User: My target is bacterial thioredoxin: MAQDITDASFQAEVIESSEPVLVDFWAPWCGPCRAVSPVLEEIASEHQLRVVKVNVDENQQTAAQYGVLSLPTMILFKDGVEAAKVIGAYPKKKLVAQLALGG

The starting binder is this nanobody: QVQLQESGGGLVQAGGSLRLSCAASGSISSLIGTGWYRQAPGKQRELLASIYSDGRIDYADSVKDRFTISRDNAKNTVYLQINSLKPEDTAVYYCNSPERENPYIIAMYWGQGTQVTVSS

Modelled complex:
Amino acid sequence: MAQDITDASFQAEVIESSEPVLVDFWAPWCGPCRAVSPVLEEIASEHQLRVVKVNVDENQQTAAQYGVLSLPTMILFKDGVEAAKVIGAYPKKKLVAQLALGG
Amino acid sequence: QVQLQESGGGLVQAGGSLRLSCAASGSISSLIGTGWYRQAPGKQRELLASIYSDGRIDYADSVKDRFTISRDNAKNTVYLQINSLKPEDTAVYYCNSPERENPYIIAMYWGQGTQVTVSS
């Protein structure tokens, strides 16, 4: 189950992480966000990838900092730097490809 | 594409009231709901109230006794009635009305904001 990250914890949990972190920007009212969540859990398990969630209604500073204007938005961080970004609740194969996880 | 316009702000004395409006226009397909936010200089933008397409309403604890959110579907407008205003309510007030763009993506739309200034 993906950990909830806040404006206060984002620096420590994502930017300062020594491991890659996939950040799932979502909101409770976002149906596609709910649909993609189990797919991201599968990707996390299959690729030994940490996945965390940021609720944009409660964490607007982080959402604004990374220009999140549409949901869901998934951003992969490596060494505190944005390595890949996907906007939309796509099937697993497309998400894996666009996040460059197989490559 | 949805365009949002806030209005109804202004200068008011403490204890006064204002009614803010968030009017949506443009290519409106399906708005999920509308949230009202505010941001004072040097502070984070905070969520005050939400009204969803199914009629559900949520308020932040800080304002639940003084603010009332409502919607007029015929005008595509969401209102925020702000009563018993205090100097600490001074801020720019914004609305956000997400819209389903396609089956996979929901776009978030923000207005330009309307200034509320409460004098002592």

How does it sit on the target?

Expert: Mostly through CDR3. With residues numbered sequentially along each chain, binder Tyr104, Ile106 and Met108 make backbone-to-backbone hydrogen bonds with target Ala89, Leu71 and Leu69, respectively. Binder Ile32, Tyr52, Pro98, Ile106 and Met108 gather around target Trp29, while the nanobody framework reaches target Gln60 and Gln61. Every structure and outcome here reflects a computed view of the interface, not a laboratory measurement.

User: Should I expect A107G to boost binding?

Expert: No, expect a steep decline in predicted binding. Binder Ala107, in CDR3, only grazes target Leu69 and Ser70, yet with glycine the nanobody has no reliable placement. The position lies between two residues that bond to the target's backbone, so added flexibility may unsettle that stretch. The starting design remains the baseline.

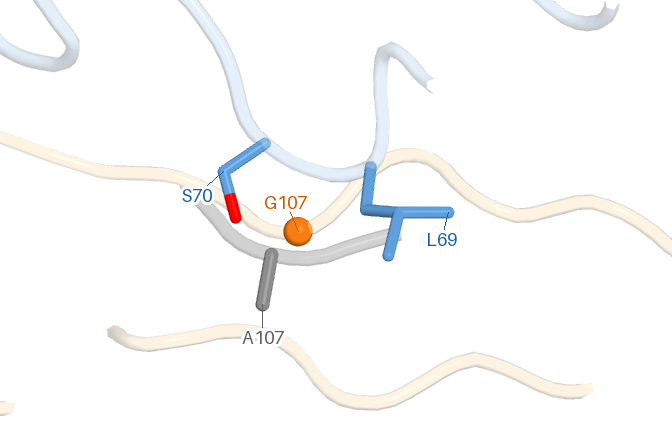
A107G is shown beside target Leu69 and Ser70, with the old side chain in gray, the new one in orange and target residues in blue. Throughout, dashed lines are the polar contacts of just the one model drawn; the description keeps to bonds found in a majority of the models.

User: Would P103G help or hurt the interaction?

Expert: It is predicted to hurt badly. Binder Pro103, also in CDR3, just brushes target Pro32, but the glycine design finds no convincing position on the target. Proline restricts the backbone and glycine frees it, so the ring probably matters for loop shape. Pro103 stays.

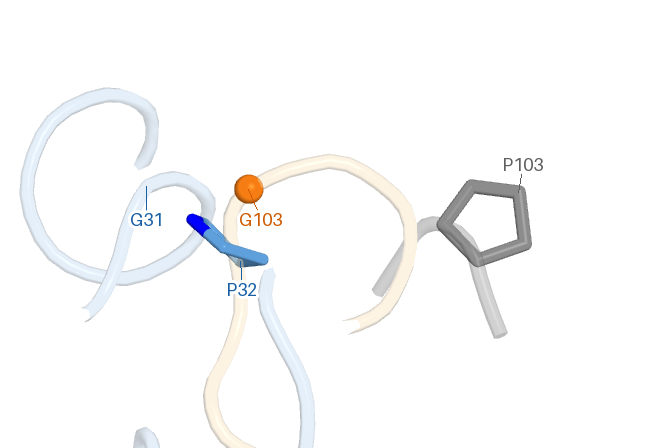
P103G is laid onto the earlier design's pose, near target Gly31 and Pro32.

User: Is binding worse or better with I28T?

Expert: Better, in the prediction. Neither isoleucine nor threonine at this CDR1 position keeps a steady contact with the target. Elsewhere, binder Arg45 gains a hydrogen bond to target Gln60, and binder Leu47 now rests against target Asp57. Those framework contacts may account for the gain, though how the substitution brings them about is unclear. This design becomes the baseline.

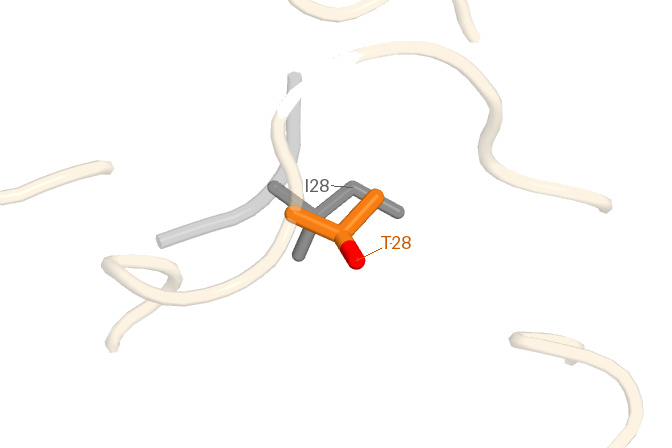
I28T is shown with no target residue close enough to draw.

User: True or false: I105F makes the nanobody a weaker binder.

Expert: True, it is predicted to become much weaker. Binder Ile105 in CDR3 lies against target Ile87 and Gly88, where a strand gives way to a loop. With phenylalanine, no dependable binding arrangement emerges. Both side chains are hydrophobic, so the larger, flat ring may simply fit poorly. The baseline keeps Ile105.

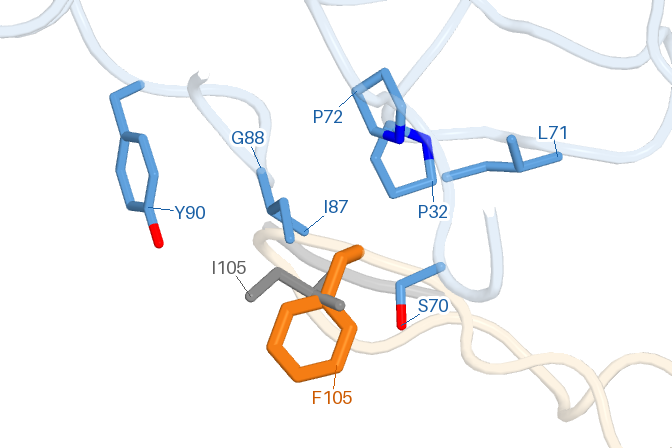
I105F is shown among target residues including Pro72, Ile87 and Gly88.

User: Should I expect a boost from I105P, then?

Expert: No, a large decline is expected. In place of isoleucine's packing against target Ile87 and Gly88, there is no clearly defined interface. Proline offers less reach and constrains the backbone, which could disturb the hydrogen bonds made by its neighbours on both sides. Ile105 stays again.

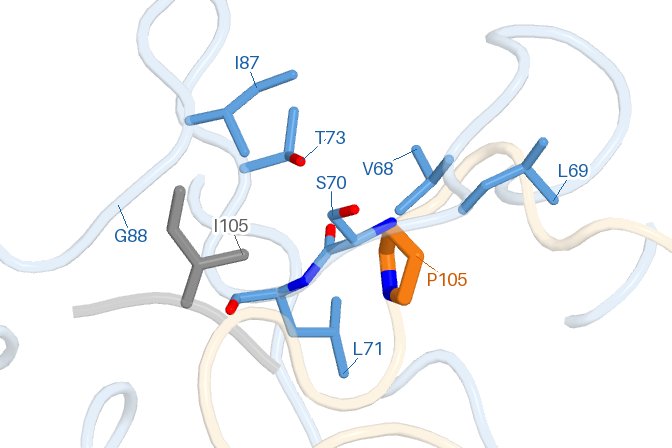
I105P is overlaid on the earlier design's pose, with target residues including Leu71, Ile87 and Gly88.

User: Would Y52A help or hurt?

Expert: Hurt, and severely, according to the prediction. Binder Tyr52 in CDR2 leans on target Trp29, and with alanine the nanobody's placement becomes uncertain. A methyl group probably cannot replace the broad surface that an aromatic ring offers tryptophan. The baseline is unchanged.

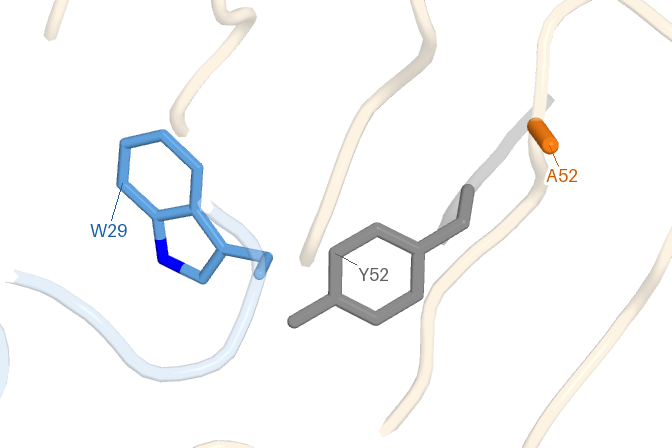
Y52A is shown next to target Trp29.

User: Is binding to the target worse or better with Y104K?

Expert: Far worse, as modelled. Binder Tyr104 covers the target loop of Gly88, Ala89 and Tyr90 and bonds to the backbone of Ala89. The lysine design has no trustworthy bound position. Lysine could in principle make the same backbone bond, so its charge or flexibility may be what suits this patch poorly. Tyr104 is retained.

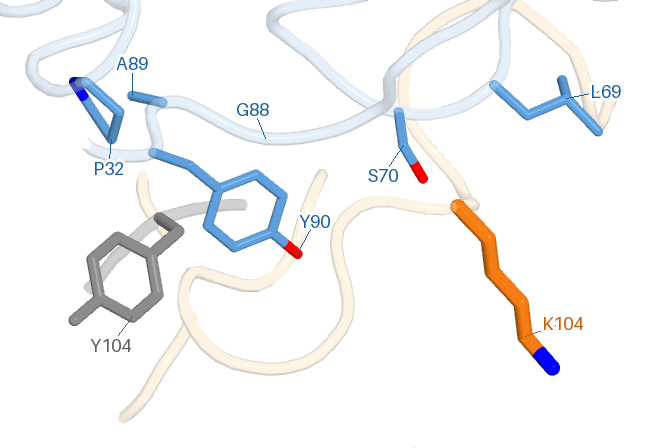
Y104K is laid onto the earlier design's pose, near target residues including Gly88, Ala89 and Tyr90.

User: True or false: Y104S weakens binding.

Expert: True, predicted binding weakens. Serine keeps the backbone bond with target Ala89, adds another hydrogen bond to that residue's backbone, and still touches target Ala89 and Tyr90. However, the contact with target Gly88 disappears, as does the bond from binder Arg45 to target Gln60. The extra polar contact apparently fails to make up for these losses, so the baseline stands.

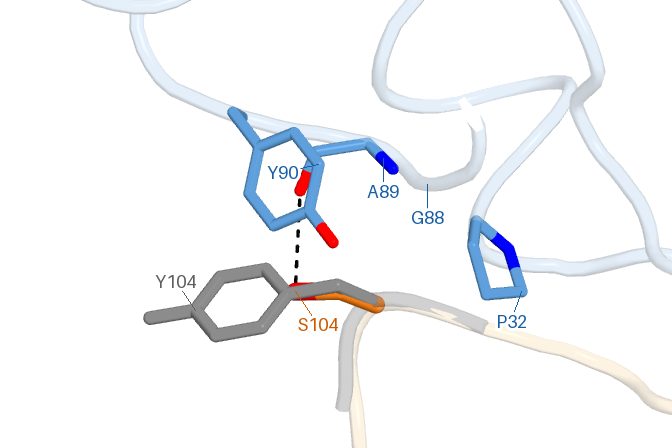
Y104S is shown with target Pro32, Gly88, Ala89 and Tyr90.

User: Should I expect E99A to strengthen binding?

Expert: Yes, a large boost is predicted. Neither glutamate nor alanine at this CDR3 position makes a lasting target contact, so the contacts do not explain it. Removing a negative charge beside binder Pro98, which touches target Trp29, might favor the bound loop shape, but that is conjecture. The baseline now carries I28T and E99A.

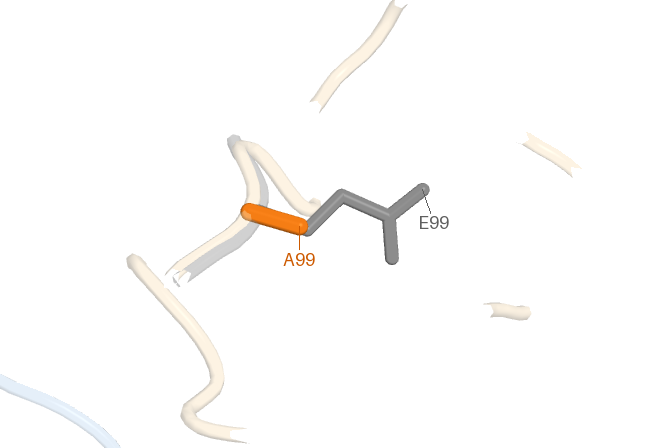
E99A is shown with no target residue near enough to appear.

User: Would A107I help or hurt the interaction with the target?

Expert: Neither, really: computed binding is about the same. Isoleucine skims target Leu69 and Ser70 just as alanine does, so the added bulk finds little to engage. Taken with the glycine design, this suggests that backbone restraint matters more here than side-chain size. Ala107 stays in the baseline.

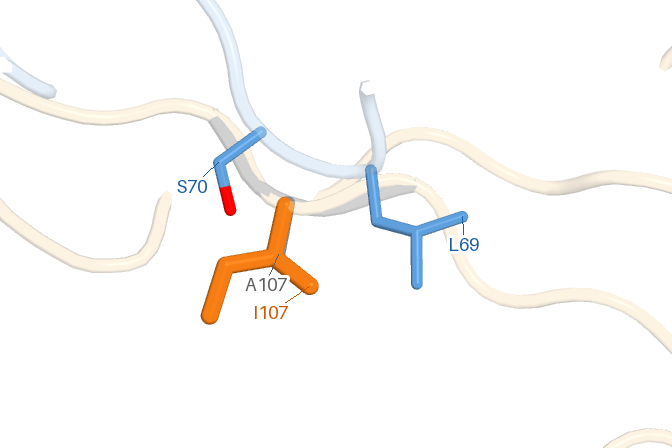
A107I is shown beside target Leu69 and Ser70.

User: Is binding worse or better with Y104I?

Expert: Neither; the prediction is essentially unchanged. In this baseline, binder Tyr104 lies against target Gly88 and Tyr90. Isoleucine meets target Ala89 and Tyr90, and the backbone bond to Ala89 persists. Given lysine and serine, a sizeable, uncharged side chain seems to be what counts, with or without a ring. The substitution is not carried forward.

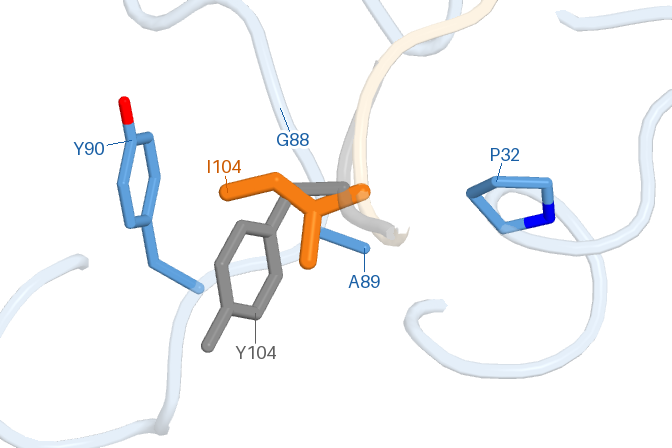
Y104I is shown with target Pro32, Gly88, Ala89 and Tyr90.

User: True or false: P98L makes this a weaker binder of the target.

Expert: True, it is modelled as weaker. Binder Pro98 in CDR3 sits against target Trp29, and so does leucine, so no lost contact explains the drop. Its branched side chain may fit less comfortably than proline's compact ring. Pro98 remains.

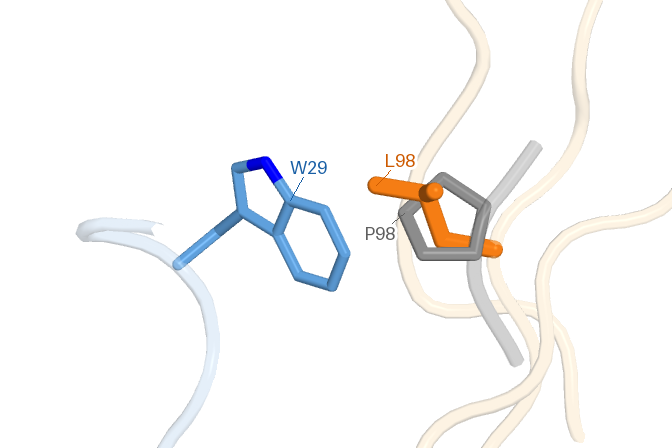
P98L is shown against target Trp29.

User: Should I expect P98M to improve binding?

Expert: No, expect little change in predicted binding. Methionine preserves the contact with target Trp29, and binder Tyr104 picks up packing against target Ala89. Proline's rigidity therefore seems dispensable here, and an unbranched chain may adapt to the tryptophan more easily than leucine does. With no clear gain, the baseline keeps Pro98.

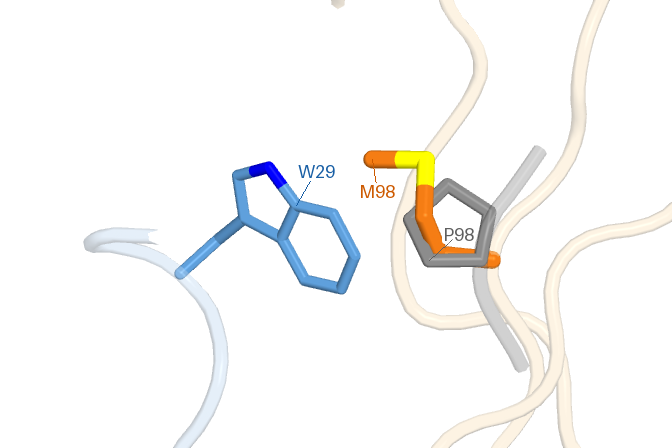
P98M is shown against target Trp29.

User: Would I106Y help or hurt?

Expert: It is expected to hurt a great deal. Binder Ile106 in CDR3 nestles against target Trp29, Cys30 and Pro32, at thioredoxin's redox-active site, and bonds to the backbone of target Leu71. Tyrosine keeps all of these contacts, so they alone do not explain the loss. Its bulk or its hydroxyl may suit this nonpolar spot poorly. Ile106 stays.

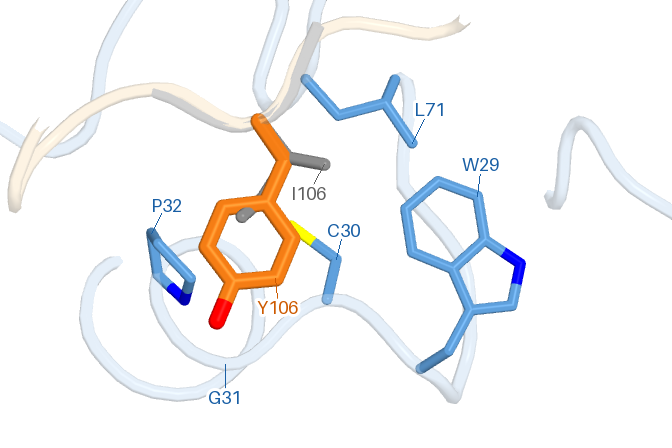
I106Y is shown with target Trp29, Cys30, Gly31, Pro32 and Leu71.

User: Is binding worse or better with I106F?

Expert: Much worse, by the prediction. Phenylalanine retains the backbone bond to target Leu71 and touches target Trp29 and Pro32, but loses target Cys30. Because it has no hydroxyl, the likelier problem for both aromatic designs is the size and shape of the ring. The baseline holds.

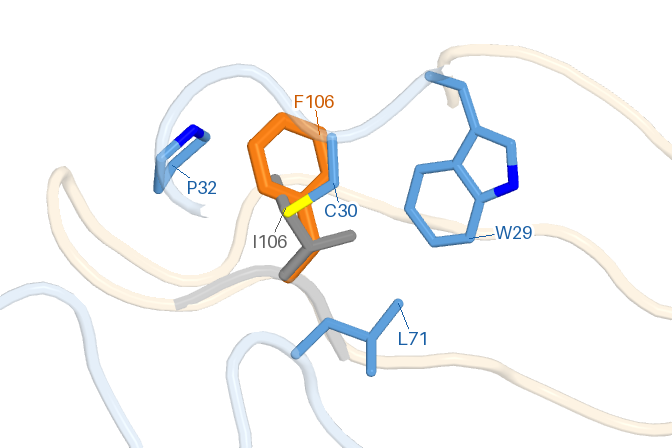
I106F is shown with target Trp29, Cys30, Pro32 and Leu71.

User: True or false: Y52F makes the nanobody a weaker binder.

Expert: False, it is predicted to become stronger. Phenylalanine rests on target Trp29 as tyrosine does. Together with the alanine design, this suggests that the ring does the useful work, while the hydroxyl may carry a cost in a nonpolar setting. This design becomes the baseline.

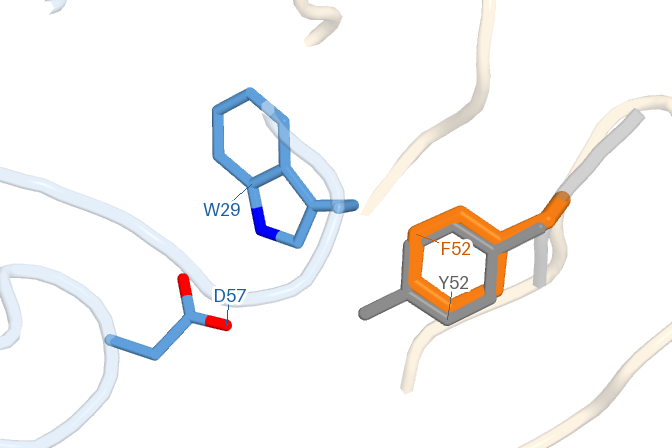
Y52F is shown near target Trp29 and Asp57.

User: Which design comes out best overall?

Expert: The one combining I28T, E99A and Y52F: QVQLQESGGGLVQAGGSLRLSCAASGSTSSLIGTGWYRQAPGKQRELLASIFSDGRIDYADSVKDRFTISRDNAKNTVYLQINSLKPEDTAVYYCNSPARENPYIIAMYWGQGTQVTVSS

Its predicted binding is far better than the starting design's, and its interface is modelled with confidence.

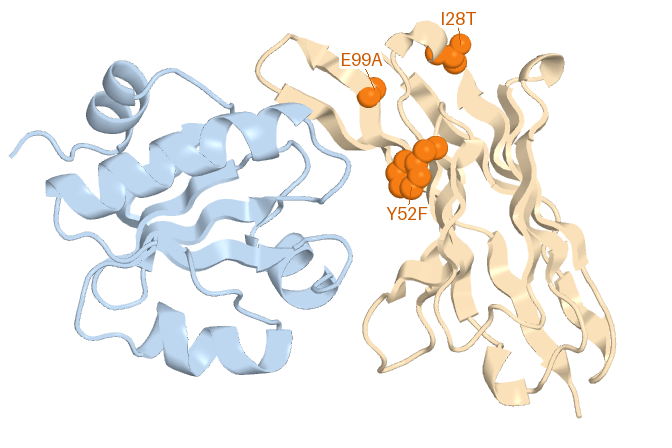
The whole final complex is shown with the target in pale blue, the binder in pale orange and the side chains that differ from the start as orange spheres.

User: What does this target want from a binder?

Expert: The predictions favor a CDR3 whose backbone at positions 104, 106 and 108 pairs with target Ala89, Leu71 and Leu69, plus a nonpolar cluster around target Trp29. In the binder, that means a large, uncharged residue such as tyrosine or isoleucine at 104, isoleucine at 105 and 106, proline or methionine at 98, and an aromatic ring at 52, preferably phenylalanine. Binder Ile32 and Met108 complete the cluster, and framework Tyr37, Gln44, Arg45 and Leu47 meet the target's Asp57, Gln60 and Gln61 patch, though no substitution tests these positions.

Away from direct contact, the predictions prefer binder Thr28 and Ala99. They argue against glycine at 103 or 107, phenylalanine or proline at 105, tyrosine or phenylalanine at 106, lysine or serine at 104, leucine at 98, and removing the ring at 52.